Mutations in a nanobody directed at a metallo-beta-lactamase superfamily protein

The starting design is a nanobody (VHH) that sits against a bacterial metallo-beta-lactamase superfamily protein, meeting its loops and helices with all three binding loops (CDR1, CDR2 and CDR3) and part of the framework.

Target sequence: MIILQYGHTKTYFINGLLIDTDYAGTINQFFKCIKENNININDIKYILATHYHPDHIGIVPELMKLGIKLIVIDIQKDYIHFSDNIYKKDKLPFEPIDESKIIILPINKGREFFKSLNIDGEIISTTSHSNDSITIIFDNGDCIIGDIEPESYIDIYKGNNKLKEDWDKINSYNPKKIYYSHH

Starting binder sequence: QVQLVESGGGLVQAGGSLRLSCAASESTFGIKYMGWFRQAPGPEREFVATIFWWSGNTYYRNSVKGRFTISRDNAKNTVYLQMNNMKPEDTAVYYCAASRGSRSLIEPDADYWGQGTQVTVSS

The predicted pose of the binder on its target:
């Protein structure tokens, strides 16, 4: 797994799968970053977003125009346009994701999809940050959790059951290394 | 460069109410959290309340939950702190804060800070 950083968001590349992007306007920094990591653009086959906030999907439309396929988990379907009005308000050049070109994947089919890429892992819902947030659990104990808040914050937020529920799920897999988007 | 300007501080009787405002001088794009910290006599700023700018989700320190309400006006790039049923222990300098980070503003590590506004609750 290769960690890519070309802006504010850490993104990940494994076996043709790109996990998250940065904001709109970062495509040139992305091309420089993958070149420095010896990744050919033609080796990138799929994009999976941990969630659909602006800083995780900003170059997805541009990558889709290059033939890269967007995988949308079923719980994320209603959120693929969440960032459109945020970008429009700030007058940034972001085209809405073309719904006719997405691949919808049921979350319980994540392991089967990953197996087709020689990836051993699965996808779980972890919705304390947003209703469309997912966590990727690799069988080696690596976890990509997006923007889920640190486990230490459970005690600070009295009555925040969603954060505790997310960490209970993640910890049930006995994780060895947690990958955040901004740490 | 974002500037944060607080207003609405002052003297209030115990059990009274006060409303703080914090206006951002420029676009808040890339700002994920805005919120309030406070500093009583002592070395550290203490988390009070924060709001996730894009969704409006709110988070509170346990000792103020139910008494204080954070809210926003996106058109004015402004956050508010409505403080009700105030107690002498709420006496502090209140700071507006903003962060581009993914974490809510619980730690006093914000990217932008206001100048602070004094709030004094008399018994």
């Amino acid at each position: 797994m290769i960690i890519l950083q070309y802006g504010h968001t850490k993104t990940y590349f494994i076996n043709g799968l790109l996990i998250d992007t940065d904001y709109a306007g970062t495509i040139n920094q992305f091309f420089k970053c993958i070149k420095e990591n010896n990744i050919n653009i033609n080796d990138i086959k799929y994009i999976l977003a941990t969630h659909y906030h602006p800083d995780h999907i900003g170059i997805v439309p541009e990558l889709m125009k290059l033939g890269i396929k967007l995988i949308v988990i079923d719980i994320q379907k209603d959120y693929i346009h969440f960032s459109d009005n945020i970008y429009k308000k700030d007058k940034l050049p972001f085209e809405p994701i073309d719904e006719s070109k997405i691949i919808i994947l049921p979350i319980n089919k994540g392991r089967e999809f990953f197996k087709s890429l020689n990836i051993d892992g699965e996808i779980i819902s972890t919705t304390s940050h947003s209703n469309d947030s997912i966590t990727i659990i690799f069988d080696n104990g690596d976890c990509i959790i997006g923007d889920i808040e640190p486990e230490s914050y459970i005690d600070i937020y009295k009555g925040n059951n969603k954060l505790k529920e997310d960490w209970d799920k993640i910890n049930s897999y006995n994780p060895k290394k947690i990958y955040y988007s901004h740490h | 460069q974002v500037q944060l300007v607080e207003s609405g501080g002052g003297l209030v009787q115990a059990g009274g109410s006060l409303r703080l405002s914090c206006a951002a001088s420029e676009s808040t794009f890339g700002i994920k959290y805005m919120g309030w910290f406070r500093q009583a006599p002592g070395p550290e700023r203490e988390f009070v309340a924060t709001i996730f700018w894009w969704s409006g989700n709110t988070y509170y320190r346990n000792s103020v939950k139910g008494r204080f309400t954070i809210s926003r006006d996106n058109a004015k790039n402004t956050v508010y702190l409505q403080m009700n049923n105030m107690k002498p222990e709420d006496t502090a300098v209140y700071y507006c804060a903003a962060s581009r980070g993914s974490r809510s503003l619980i730690e006093p590590d914000a990217d932008y800070w206001g100048q602070g506004t004094q709030v004094t609750v008399s018994s």

Residues are numbered sequentially along each chain, not by an antibody scheme. In the binder's CDR1, Phe29 lies against a largely hydrophobic patch that includes target Tyr23, Ile86 and Tyr87, while Lys32 forms salt bridges with target Asp55 and Asp147. In CDR2, Phe52 and Trp54 rest on the surface around target His53. CDR3 runs from target His182 past Glu149 to Tyr157.

Every structure and every effect on binding described here is predicted by computation, not measured. Each candidate is made from the parent sequence, the best design up to that point, and compared with it.

1. Q: What happens with Lys32→Tyr in CDR1 and Ser104→His in CDR3? A: The pair is predicted to diminish binding greatly. It removes the lysine that pairs with target Asp55 and Asp147 and the serine that hydrogen-bonds to target Glu149. The candidate cannot be placed reliably on the target, so its contacts are unknown and neither mutation can be singled out.

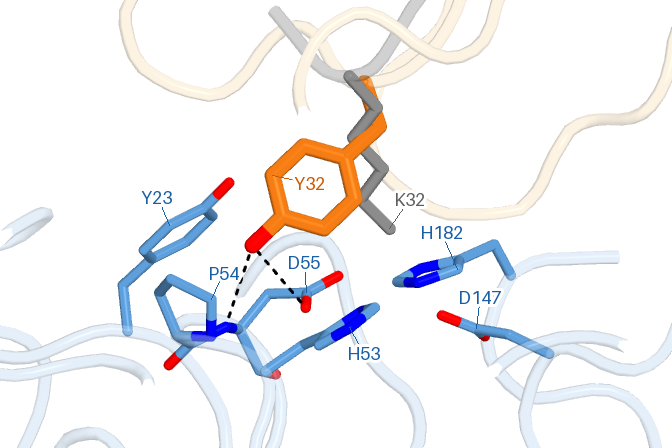
Lys32→Tyr near target Asp55, Asp147 and His182, with the old side chain gray, the new one orange and target residues blue. These views use one predicted model apiece and draw its polar contacts as dashes; the text goes by what most predictions agree on, which may be fewer bonds.

2. Q: How does Ser104→Arg fare in CDR3? A: It comes out ahead in the prediction. Serine offers a hydrogen bond to target Glu149. Arginine lies along that glutamate, forms a salt bridge and a backbone hydrogen bond with it, and also hydrogen-bonds to target Tyr157. A long, positive side chain appears to suit this acidic spot, and Arg104 joins the parent sequence.

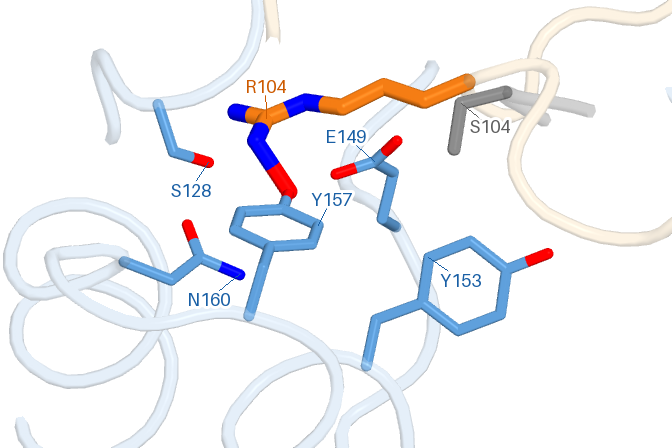
Ser104→Arg with target Glu149, Tyr153, Tyr157 and Asn160.

3. Q: What do Phe29→Ile and Gly30→Phe do together in CDR1? A: They are predicted to boost binding, and both are kept. Isoleucine gives up target Leu92 but adds Pro54, Ile86 and a backbone hydrogen bond to Asp90. Where glycine only grazes target Tyr23, Phe30 rests against it and target His8. The loop probably fits this patch better, though the credit cannot be divided.

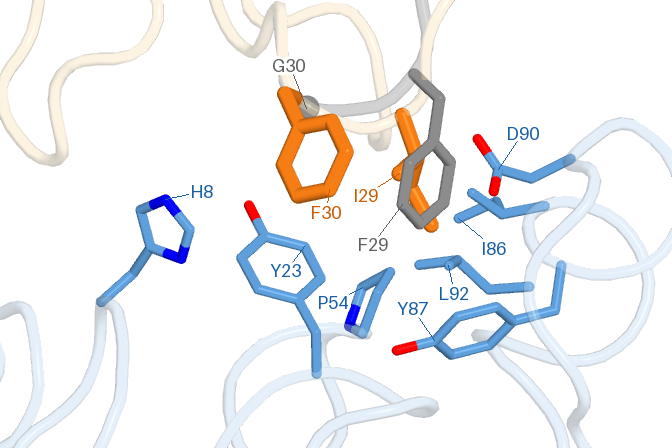
Phe29→Ile and Gly30→Phe with target His8, Tyr23, Pro54, Ile86 and Asp90.

4. Q: What is the effect of Ser102→Tyr in CDR3? A: It is expected to hurt badly. Serine sits against target His182, whereas tyrosine reaches target His129, Asp147, Glu149, Pro150 and His183. The binder shifts, however, losing Ile29's hydrogen bond to target Asp90 and Trp54's contact with target Tyr23. Making room for the ring seems to cost more than its contacts return.

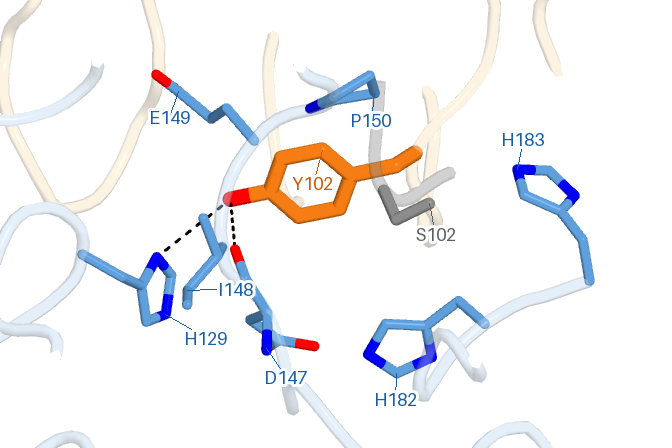
Ser102→Tyr near target His129, Asp147 and His183, with the old binder laid onto the new pose.

5. Q: How does a candidate with Ile29→Phe in CDR1 and Ser102→Arg in CDR3 compare? A: It comes out far behind in the prediction. Phenylalanine touches only target Asp90 and Leu92, leaving the hydrophobic residues that isoleucine covers. Arginine loses serine's contact with target His182 and finds no lasting partner. Either loss could contribute.

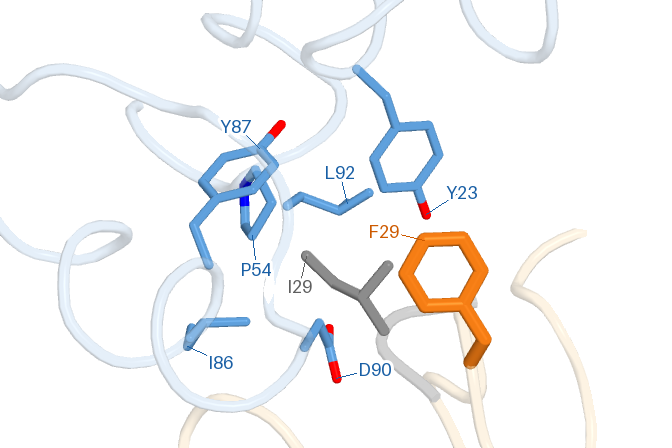
Ile29→Phe with target Tyr23, Ile86, Asp90 and Leu92.

6. Q: What follows from Gly101→Pro in CDR3? A: Binding is predicted to diminish. Glycine has no stable contact, and proline gains target Tyr23 and His182. Yet its neighbor Ser102 leaves target His182, and binder Arg103 leaves target Pro150. Proline restricts the backbone, which may keep the loop from its preferred shape.

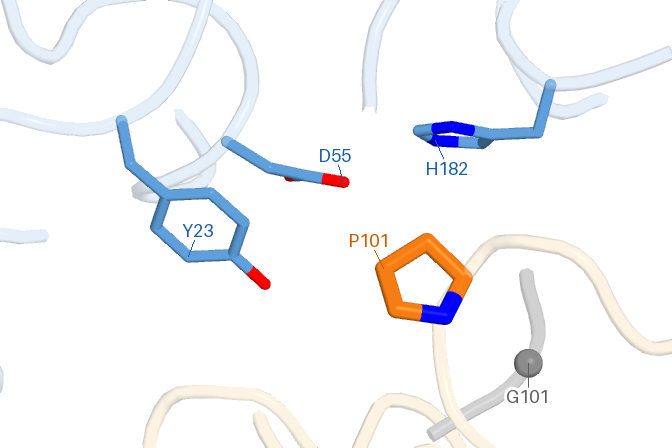
Gly101→Pro with target Tyr23, Asp55 and His182.

7. Q: What does Lys32→Gln do in CDR1? A: This mutation is expected to hurt severely. In the parent sequence, lysine forms a salt bridge with target Asp55. With glutamine, which is polar but neutral, no dependable arrangement of the complex emerges. Candidate 1 behaves similarly, suggesting that the positive charge helps anchor the binder.

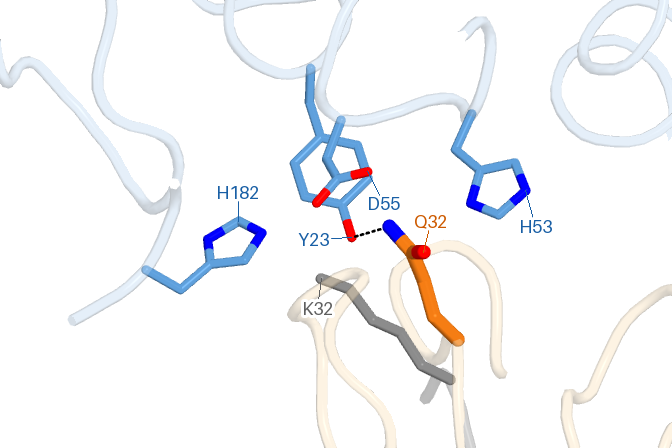
Lys32→Gln with target Tyr23, His53, Asp55 and His182.

8. Q: Where does Thr28→Arg in CDR1 leave the design? A: It comes out behind in the prediction. Threonine only brushes target Asp90, and arginine merely skims target Lys89 and Asp90 without forming a salt bridge. These marginal contacts do not explain the result.

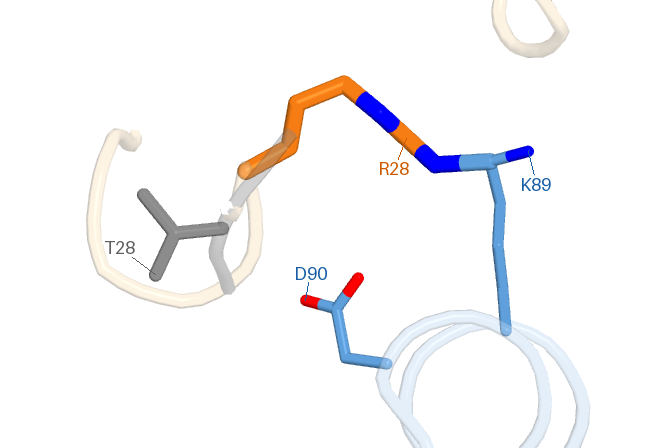
Thr28→Arg with target Lys89 and Asp90.

9. Q: What comes of Ser55→Leu in CDR2 with Ile106→Ser in CDR3? A: Together they are predicted to diminish binding sharply. Leucine settles on target Phe82, which serine hardly reaches, but binder Trp54 loses its own contact there. Ser106 retains target Tyr153 while dropping Ile156 and Tyr157. Lost hydrophobic contact at either site is a plausible cause.

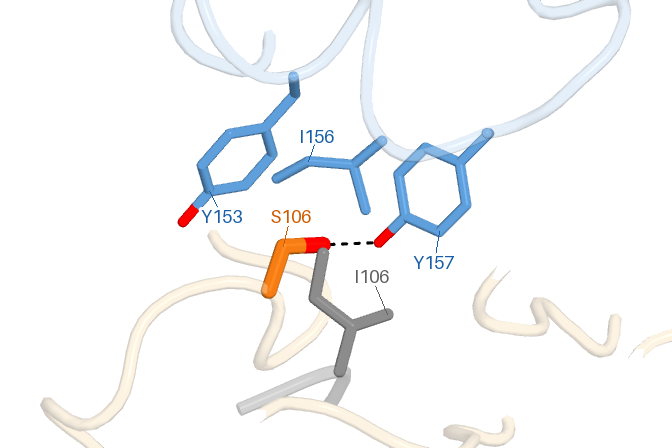
Ile106→Ser with target Tyr153, Ile156 and Tyr157.

10. Q: What about Ser55→His and Ile106→Leu at the same positions? A: This pair is expected to hurt. Histidine hydrogen-bonds to target His53 and leans on Phe82, but leucine misses target Tyr157, and binder Arg104 loses its backbone hydrogen bond to target Glu149. Isoleucine's branching may matter, although neither mutation is tested alone.

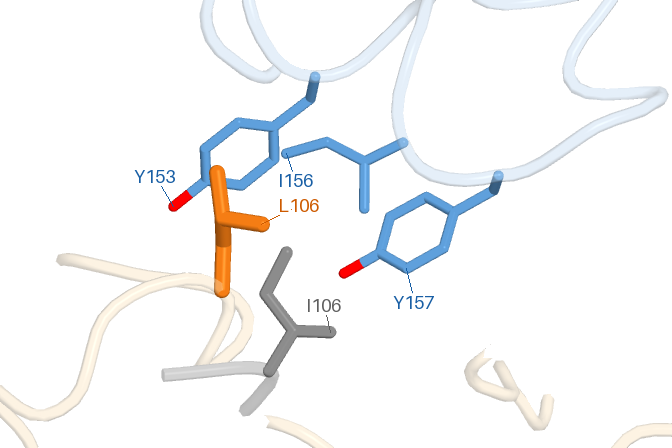
Ile106→Leu with target Tyr153, Ile156 and Tyr157.

11. Q: How do Ile29→Val in CDR1 and Arg103→Lys in CDR3 fare? A: The candidate comes out behind in the prediction. Valine keeps isoleucine's partners, although neighboring Phe30 trades target His8 for Leu92. Lysine preserves arginine's charge but not its contact with target Pro150. Even conservative swaps can alter the fit, and either could be responsible here.

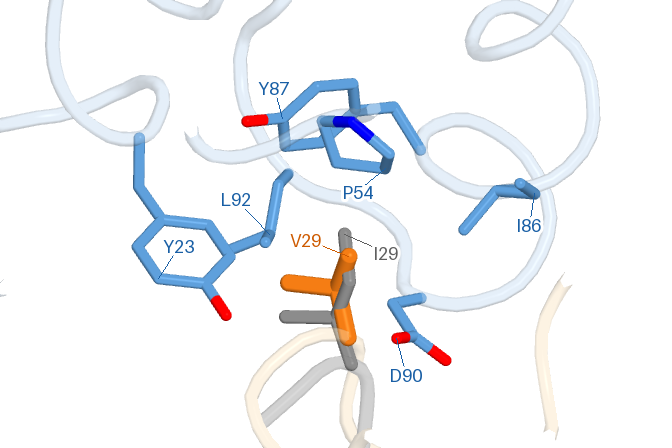
Ile29→Val with target Tyr23, Pro54, Ile86, Tyr87 and Asp90.

12. Q: What is the result of Glu107→Thr in CDR3? A: It is expected to help, and Thr107 enters the parent sequence. Neither side chain stays in contact with the target, but binder Ser102 gains a hydrogen bond to target His182. The benefit is presumably indirect, perhaps from settling the loop or removing negative charge from a loop that faces acidic residues.

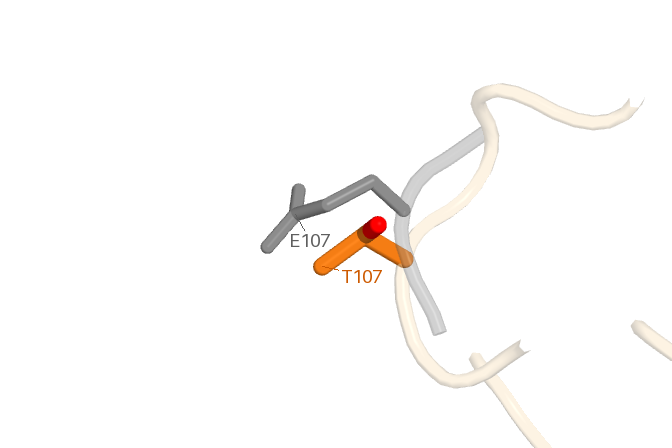
Glu107→Thr, with no target residue close enough to be drawn.

13. Q: What does Ser55→Glu do in CDR2? A: Predicted binding is about the same, so the parent sequence keeps serine. Serine scarcely meets target Phe82, while glutamate contacts target Phe82 and Ser130 and hydrogen-bonds to His53. Losses elsewhere, including binder Ser102's hydrogen bond to target His182, may cancel the gain.

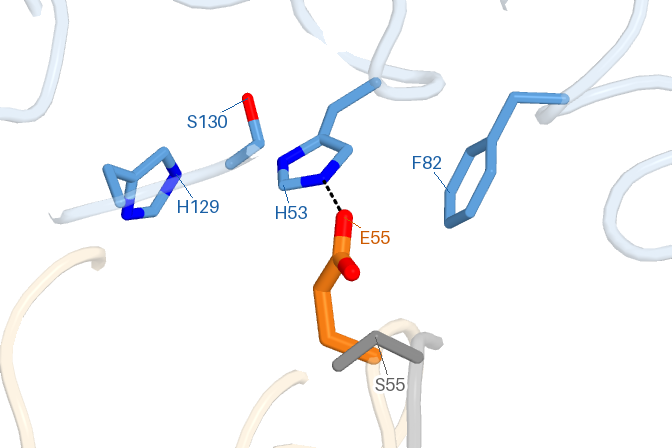
Ser55→Glu with target His53, Phe82, His129 and Ser130.

14. Q: How does Ser102→Tyr fare now that the binder carries Thr107? A: It is predicted to diminish binding. Serine now touches target Asp147 and hydrogen-bonds to His182, whereas tyrosine only rests on that histidine. Binder Lys32 also loses its salt bridge to target Asp55. As in candidate 4, a bulky ring here seems to disturb other contacts.

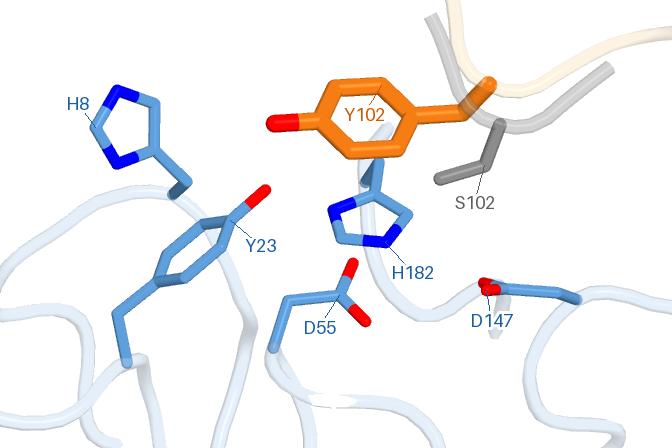
Ser102→Tyr with target Asp55, Asp147 and His182.

15. Q: And Gly101→Pro in this parent sequence? A: It comes out far behind in the prediction. Unlike glycine, proline touches target His8 and His182, but the binder moves. Ile29 loses its hydrogen bond to target Asp90, Phe30 leaves target His8, and Phe52 leaves target His53. Both proline candidates suggest that CDR3 needs glycine's flexibility or small size.

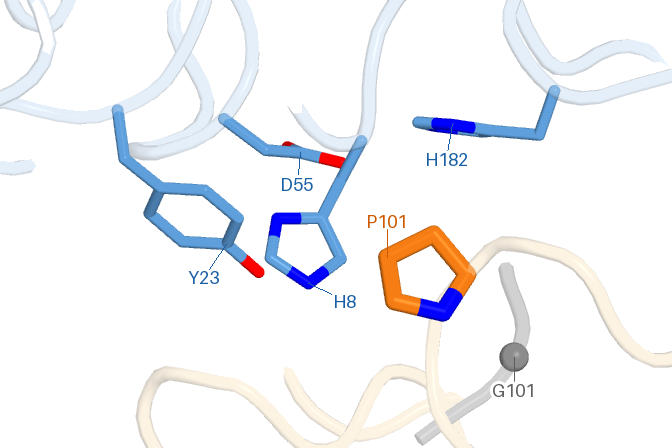
Gly101→Pro with target His8, Tyr23, Asp55 and His182.

16. Q: What happens with Phe52→His in CDR2? A: The mutation is expected to hurt greatly. Phenylalanine lies against target His53, while histidine makes only glancing contact with target His53 and His129. Binder Ile29 also loses its hydrogen bond to target Asp90. The smaller, more polar ring probably fills this space less well.

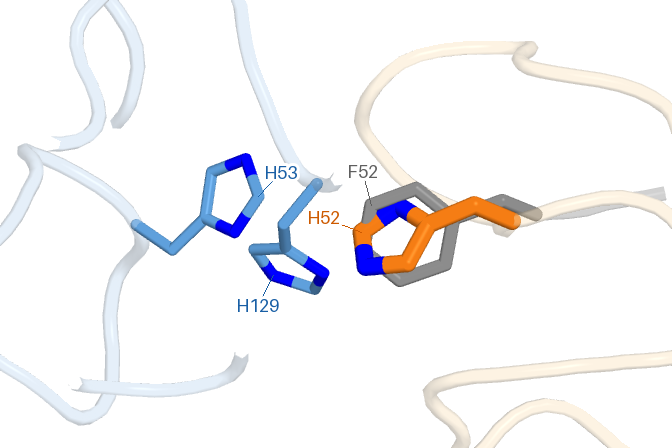
Phe52→His with target His53 and His129.

17. Q: How does Arg104→Tyr in CDR3 compare? A: The prediction puts it behind. Tyrosine leans on target Tyr153 but gives up arginine's salt bridge to target Glu149 and the hydrogen bonds to Glu149 and Asn160. Together with candidate 2, this points to the value of charge pairing here.

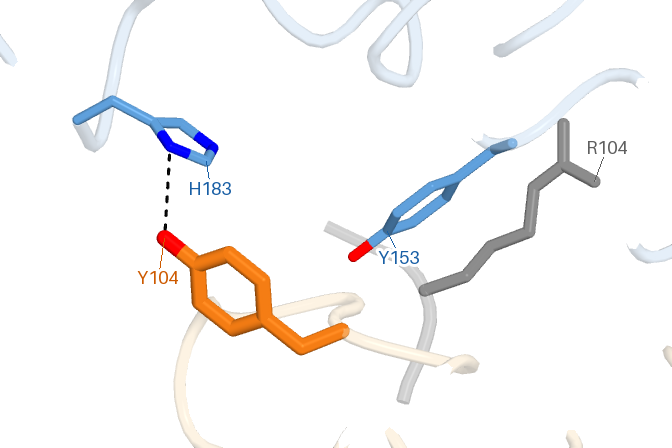
Arg104→Tyr near target Tyr153 and His183, with the old binder laid onto the new pose.

18. Q: What is the effect of Ile106→Phe in CDR3? A: It is predicted to diminish binding. Phenylalanine retains target Tyr153, Ile156 and Tyr157 and adds Glu149. However, binder Ser102 and Arg103 lose their hydrogen bonds to target His182 and His183, respectively. The larger side chain may nudge the rest of the loop out of place.

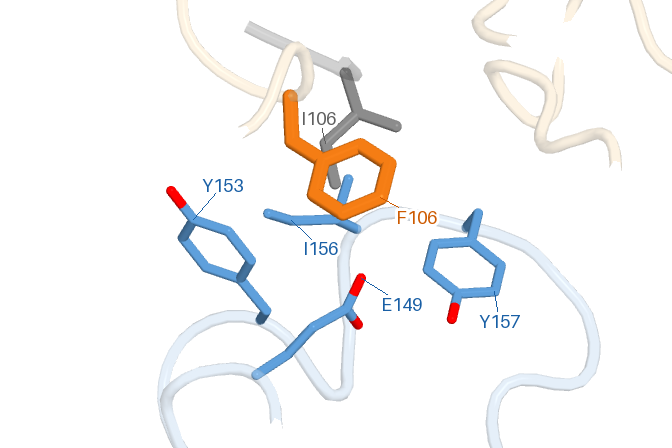
Ile106→Phe with target Glu149, Tyr153, Ile156 and Tyr157.

The best design overall is candidate 12, which carries Phe29→Ile, Gly30→Phe, Ser104→Arg and Glu107→Thr. It comes out far ahead of the starting design in the prediction, and its interface is modelled with confidence.

Final binder sequence: QVQLVESGGGLVQAGGSLRLSCAASESTIFIKYMGWFRQAPGPEREFVATIFWWSGNTYYRNSVKGRFTISRDNAKNTVYLQMNNMKPEDTAVYYCAASRGSRRLITPDADYWGQGTQVTVSS

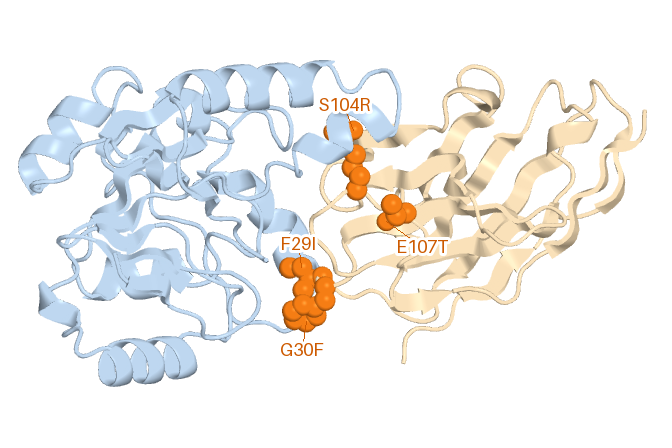
The whole final complex, with the target pale blue, the binder pale orange and the side chains that differ from the start as orange spheres.

Against this target, the predictions favor a binder that combines well-placed positive charges with closely fitted hydrophobic side chains. Lys32 pairs with target Asp55, and Arg104 with target Glu149. Ile29 and Phe30, favored as a pair, cover the patch around target Tyr23. Phe52 supplies a nonpolar ring against target His53, and Ile106 fits target Tyr153, Ile156 and Tyr157. Binder Trp54 and Arg103 also make broad contact, although the first is never mutated and the second never alone.

Within CDR3, the predictions favor glycine at 101, a small hydrogen-bonding serine at 102 and threonine over glutamate at 107. They argue against removing the charge at binder positions 32 or 104, and against arginine at 28, histidine at 52, proline at 101, bulk at 102 or phenylalanine at 106. New local contacts tend not to pay when they come at the expense of the rest of the interface.